Changing a nanobody against a thioredoxin family protein

The target is a thioredoxin family protein from Methyloversatilis discipulorum: MSLTVLCLCAEWCGTCRDFQTSFDEVSARRAADNCRWVDIEVHDELLARLDIEIESLPTLIILDDDGEVRFAGPIAPFLDVAMRLCRTADEGVLLADPDDVLVSRAPALVSALTDG

The binder, a nanobody numbered sequentially along its chain, starts as: EVQLVESGGGLVQPGGSLRLSCAASGVTFSDNTMGWFRQAPGKGREFVATHEIRRGAGRTNYADSVKGRFTISRDNAGNSVYLQMNSLRAEDTAVYYCLFVTPADPYTGIMKIYWGQGTQVTVSS

All structures and effects on binding are computed predictions, not measurements.

The first design makes the change Arg54→Lys in the binder's CDR2. Arg54 hydrogen-bonds to the backbone of target Gly14 and forms a salt bridge with target Asp18, while lying near the like charge of target Arg17. As a result of this change, predicted affinity decreases. The model cannot place the variant reliably. Lysine keeps the charge, so arginine's reach and broad hydrogen-bonding tip may be what matters.

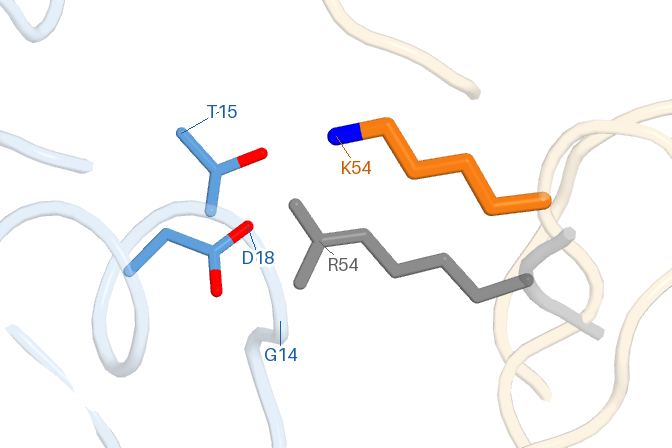
Arg54→Lys near Gly14, Thr15 and Asp18, with the old side chain gray, the new one orange and target residues blue. Each close-up shows one of several predicted models, with close polar atoms joined by dashes; the text counts only contacts that most of the models share.

The next design combines Glu52→Pro and Arg55→Leu in CDR2 with Lys112→Asp in CDR3. Glu52 bonds to the target's Gly14 backbone and pairs with its Arg17, Arg55 has no consistent partner, and Lys112 grazes target Glu55. The variant's predicted affinity for the target falls, and its placement is uncertain. Proline cannot supply glutamate's polar contacts, and aspartate could repel target Glu55, but these effects cannot be separated.

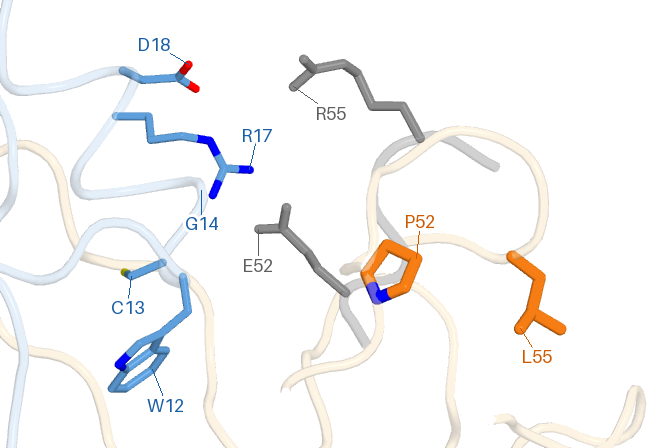
Glu52→Pro and Arg55→Leu, overlaid on the earlier pose, with target Trp12, Gly14, Arg17 and Asp18.

Leu99→Trp enlarges a CDR3 residue that rests against target Trp12. The model says this weakens the interface, and it finds no dependable binding arrangement. Binder Phe37, Phe47, Thr50 and Val101 already surround Trp12, so there may be no room for another large ring.

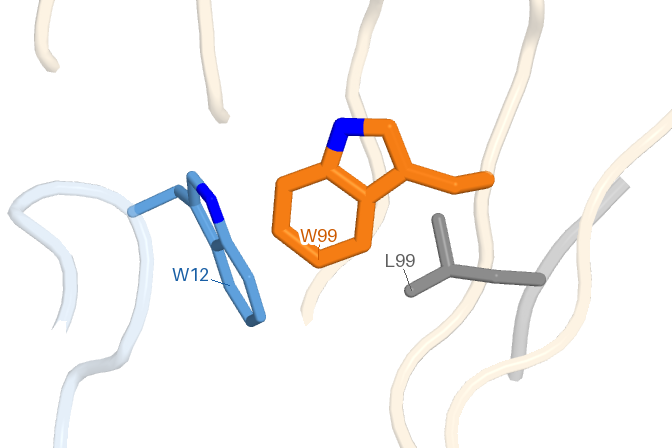
Leu99→Trp beside target Trp12.

Another design shortens side chains through Thr50→Ser, Thr108→Ala and Ile113→Gly. Thr50 meets target Trp12, Thr108 brushes target Ala76, and Ile113 lies against target Glu55 and Leu57. With these changes, predicted affinity drops and the complex is poorly defined. Lost nonpolar surface is a plausible cause, and glycine may also loosen CDR3.

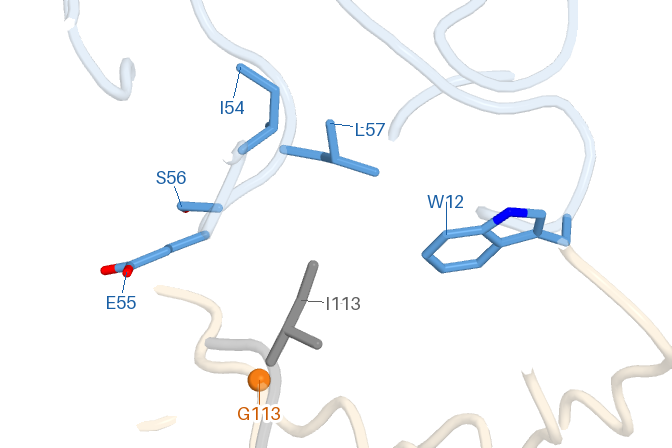
Ile113→Gly, overlaid on the earlier pose, near target Trp12, Glu55 and Leu57.

Glu52→Thr alone replaces the binder residue that engages target Gly14 and Arg17. This variant's computed affinity decreases, with no trustworthy pose to inspect. Threonine is short and neutral, so the loss probably reflects the missing reach and charge opposite Arg17.

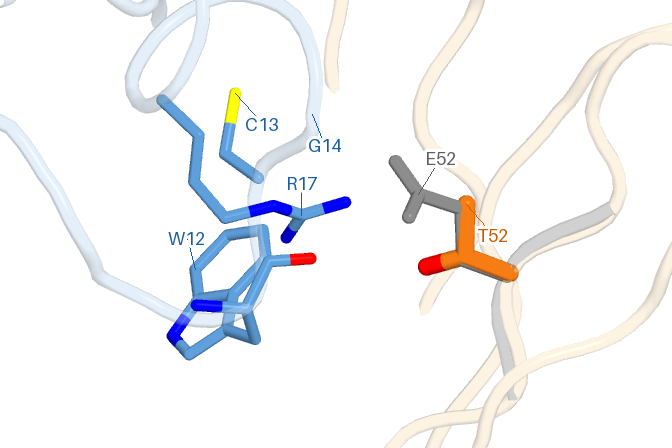
Glu52→Thr, overlaid on the earlier pose, near target Gly14 and Arg17.

Thr50→Lys, Val101→Glu and Gly109→Ser come together. Thr50 and Val101 both contact target Trp12, while Gly109 skims target Ala76, Pro77 and Phe78. The model predicts a weaker interface and leaves the binder's position unresolved. Burying charges around a tryptophan could be costly because they must shed water, though the serine may contribute too.

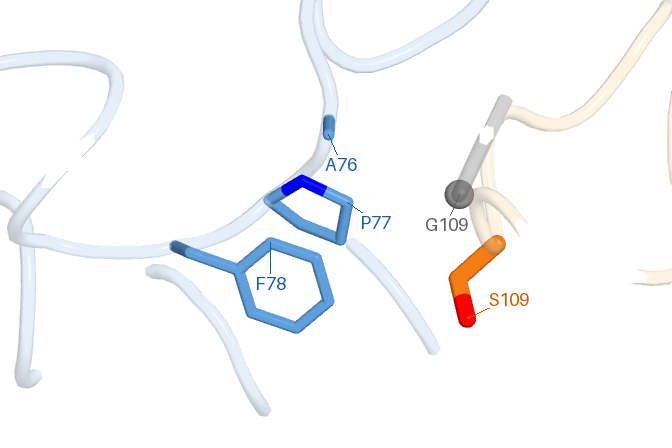
Gly109→Ser near target Ala76, Pro77 and Phe78.

The following design joins Arg54→Lys with Arg59→Gly and Ile113→Val. Arg54 engages target Gly14 and Asp18, Arg59 in CDR2 leans on target Arg17 despite their shared charge, and Ile113 touches target Glu55 and Leu57. As a result, expected affinity declines, again without a reliable structure. Lys54 is unfavorable by itself, so this says little about the other changes.

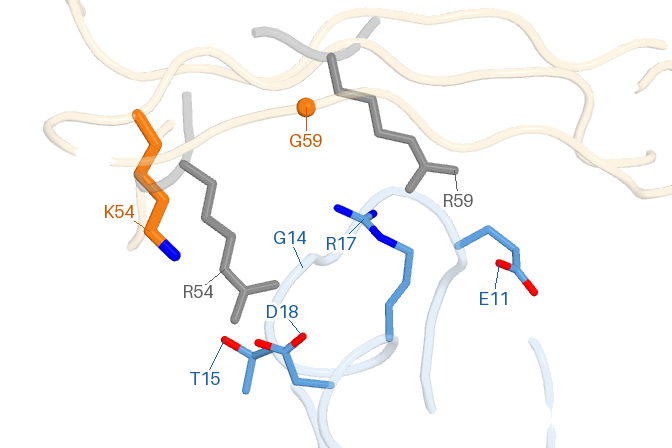
Arg54→Lys and Arg59→Gly near target Gly14, Arg17 and Asp18.

Arg54→Gln puts a neutral polar group in place of the binder's partner for target Gly14 and Asp18. The variant's predicted affinity is lower, and its docking is uncertain. Glutamine can hydrogen-bond but cannot form a salt bridge. Taken with lysine, this suggests the position needs both arginine's charge and its shape.

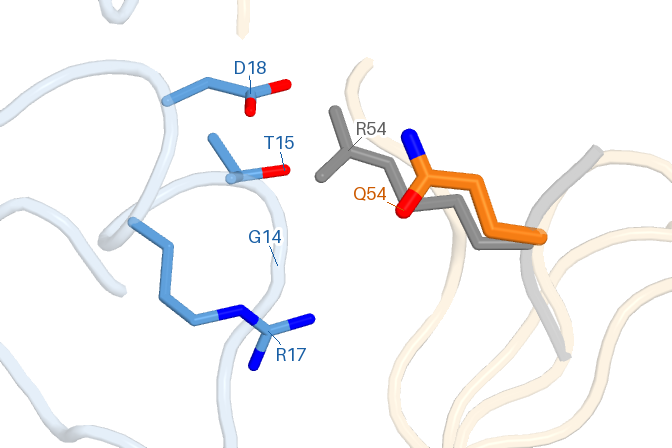
Arg54→Gln, overlaid on the earlier pose, near target Gly14, Arg17 and Asp18.

Next come Arg59→Tyr, Leu99→Phe and Ile113→Arg, replacing residues that contact target Arg17, target Trp12, and target Glu55 and Leu57, respectively. The model says these changes strengthen the interface, and this design becomes the parent sequence. The binder shifts. Its Arg113 meets target Trp12 and forms a salt bridge with target Glu41, Phe99 stays against Trp12, and Tyr59 has no regular contact. Framework Arg45 gains salt bridges to target Glu41 and Asp44, while binder Glu52 loses its bond to Gly14 and binder Phe47 moves from Trp12 and Glu41 to target Glu11. New charge pairs and relief of the repulsion at Arg17 could both help, but no change is tested alone here.

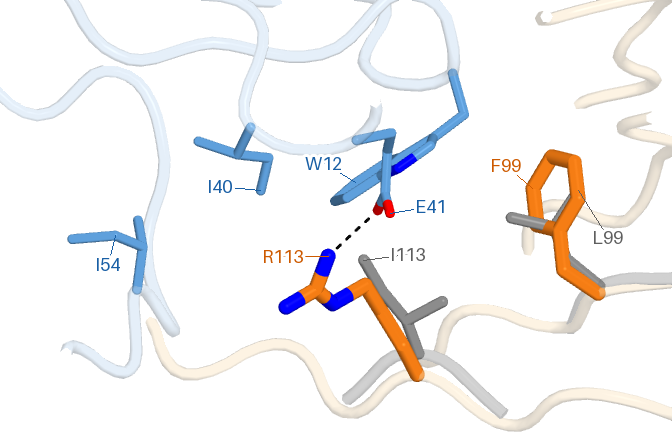
Ile113→Arg and Leu99→Phe near target Trp12 and Glu41, with the old binder overlaid on the new pose.

Ile110→Tyr alters a CDR3 residue that now sits against target Glu55. As a result of the change, predicted affinity decreases. Tyrosine touches the same target residue, so the contacts do not explain the loss.

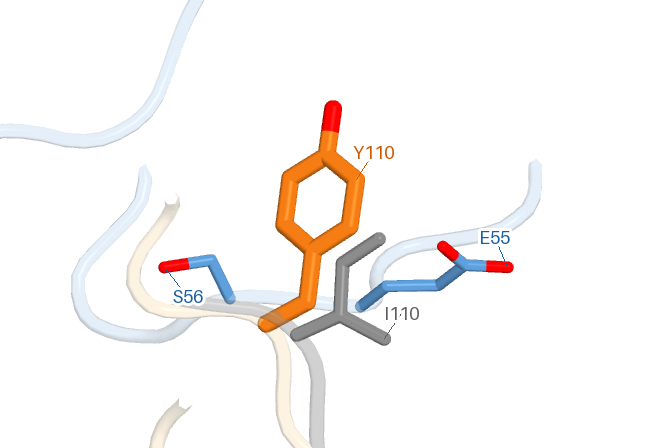
Ile110→Tyr near target Glu55 and Ser56.

Phe99→Leu restores the original binder residue at a position facing target Trp12. The variant's predicted affinity increases, and it becomes the parent sequence. Leucine keeps the contact with Trp12. Since tryptophan also fares worse than leucine here, a moderate aliphatic side chain seems to fit better than a ring. The earlier gain therefore probably came despite Phe99.

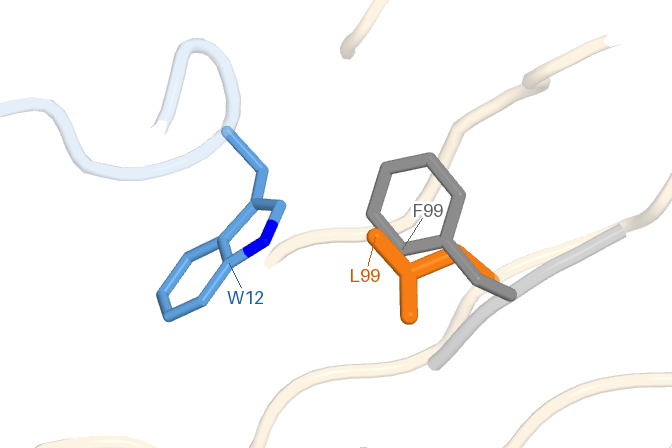
Phe99→Leu beside target Trp12.

The next design has Thr33→Val in CDR1, Tyr59→Arg and Lys112→Arg. Thr33 only grazes target Trp12, and the other two make no lasting contact. The model says the interface stays about as strong, so the parent sequence is kept. Val33 still just brushes Trp12, Arg59 finds no partner, and Arg112 lightly touches target Glu55. These positions seem peripheral in this pose.

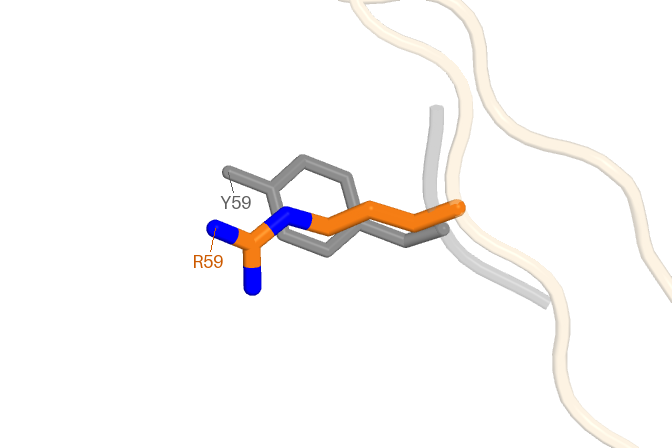
Tyr59→Arg, with no target residue close enough to be drawn.

Lys112→Arg is then tried alone, at a binder position with no consistent contact. Predicted affinity holds, and the parent sequence stays. Arg112 does form a salt bridge with target Glu55. An exposed charge pair competes with water, which may be why an added contact brings no clear gain.

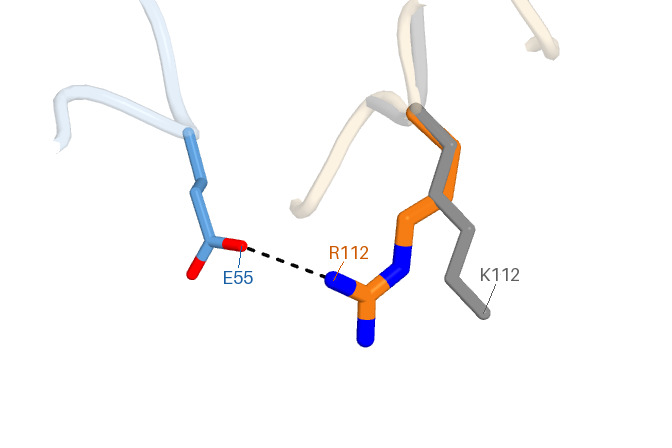
Lys112→Arg beside target Glu55.

Thr33→Val, Val101→Ala and Arg113→Ile are combined. All three old residues touch target Trp12, Thr33 only lightly, and Arg113 also pairs with target Glu41. This variant's predicted affinity rises greatly, making it the parent sequence. The binder shifts again, and Val33, Ala101 and Ile113 all rest against Trp12. Ile113 also contacts target Glu55 and Leu57, and its backbone hydrogen-bonds to that of Glu55. In the framework, Phe47 returns to Trp12, Gly44 gains a backbone hydrogen bond to target Glu45, and Arg45 pairs with target Glu53, although binder Asn61 and Gly109 lose contacts with target Arg17 and Ser56. Perhaps the smaller alanine lets Trp12 settle into a more nonpolar pocket. Val33 has appeared before without a gain and Ile113 is the starting residue, so the combination may matter.

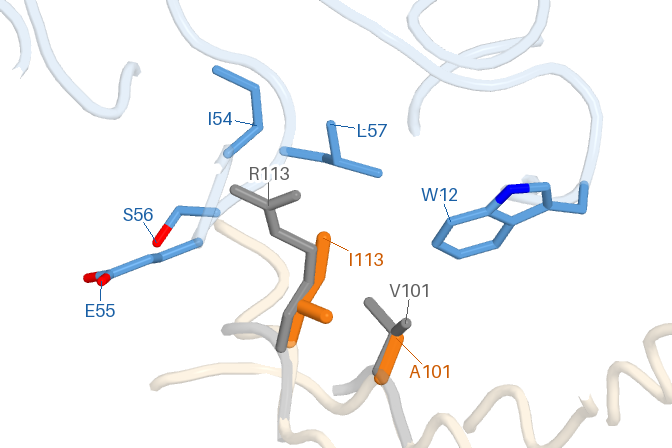
Arg113→Ile and Val101→Ala near target Trp12, Glu55 and Leu57, with the old binder overlaid on the new pose.

Another design makes Thr50→Ile, Glu52→Asp and Ile110→Leu. In the parent sequence, Thr50 touches target Trp12, Glu52 engages target Gly14 and Arg17, and Ile110 covers target Pro74, Ile75 and Ala76. The model says the interface weakens sharply. Ile50 still meets Trp12, but Asp52 keeps only the Arg17 salt bridge and Leu110 only the Pro74 contact. Binder Phe47 loses Trp12, and binder Arg45 and Trp115 lose target Glu53. New contacts from Arg45 to target Asp44, and from binder Thr108 to target Ala76 and Phe78, evidently do not compensate. Even conservative changes in length and branching may together upset a close fit.

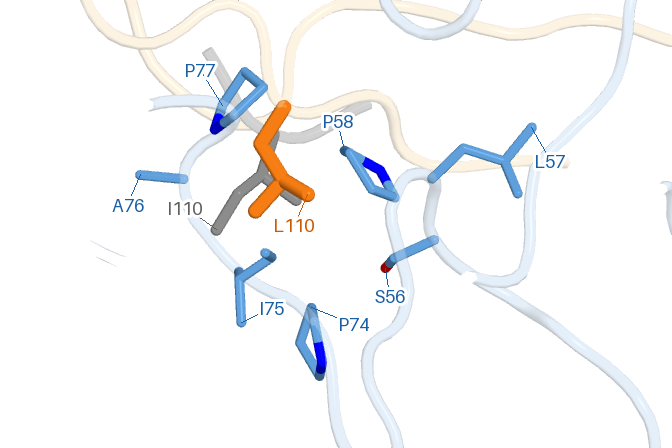
Ile110→Leu near target Pro74, Ile75 and Ala76.

Arg54→Leu, Leu99→Phe and Ile110→Phe follow. Arg54 now touches target Gly14, hydrogen-bonds to target Thr15 and pairs with target Asp18. Leu99 meets target Trp12, and Ile110 lies along target Pro74 to Ala76. As a result of these changes, predicted affinity decreases. Leu54 only skims target Gly14 and Arg17, Phe99 stays on Trp12, and Phe110 trades Ala76 for target Ser56. Binder Ala101 loses Trp12, and binder Gly44 loses its bond to target Glu45. The missing polar contacts at 54 and the ring at 99 are likely contributors, given the earlier single changes.

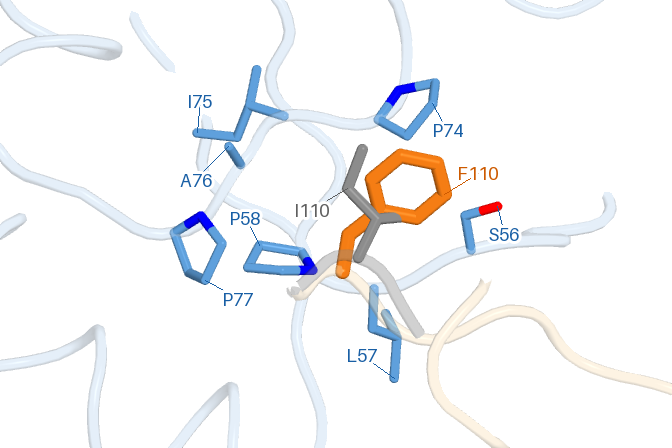
Ile110→Phe near target Ser56, Pro74, Ile75 and Ala76.

The best design overall is the parent sequence produced by Thr33→Val, Val101→Ala and Arg113→Ile. It differs from the start by Thr33→Val, Arg59→Tyr and Val101→Ala, and it is predicted to bind far better, with a confidently modelled interface.

Its sequence is: EVQLVESGGGLVQPGGSLRLSCAASGVTFSDNVMGWFRQAPGKGREFVATHEIRRGAGYTNYADSVKGRFTISRDNAGNSVYLQMNSLRAEDTAVYYCLFATPADPYTGIMKIYWGQGTQVTVSS

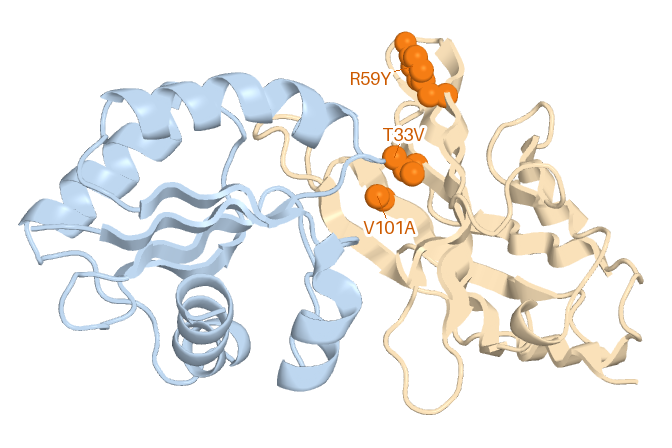
The final complex, with the target pale blue, the binder pale orange and side chains that differ from the start as orange spheres.

The predictions favor a binder that encloses target Trp12 in an uncharged pocket, formed here by Val33, Phe37, Phe47, Thr50, Leu99, Ala101 and Ile113. Leucine suits position 99 better than an aromatic ring, while support for Val33 and Ala101 comes only from a combined change. In CDR2, they favor long charged side chains: Glu52 for target Gly14 and Arg17, and Arg54 for target Thr15 and Asp18, with Arg55 also reaching Asp18.

In CDR3, the best model places Ile110 on target Pro74 to Ala76 and Met111 against target Cys13 and Thr15, while the backbones of binder Met111 and Ile113 bond to target Leu57 and Glu55. Binder Arg45 and Trp115 engage target Glu53, and either lysine or arginine seems acceptable at 112, opposite target Glu55. The predictions argue against crowding the Trp12 pocket, shortening or neutralizing binder residues 52 and 54, and replacing Ile110 with a ring, and, less directly, against charges at binder positions 50 and 101.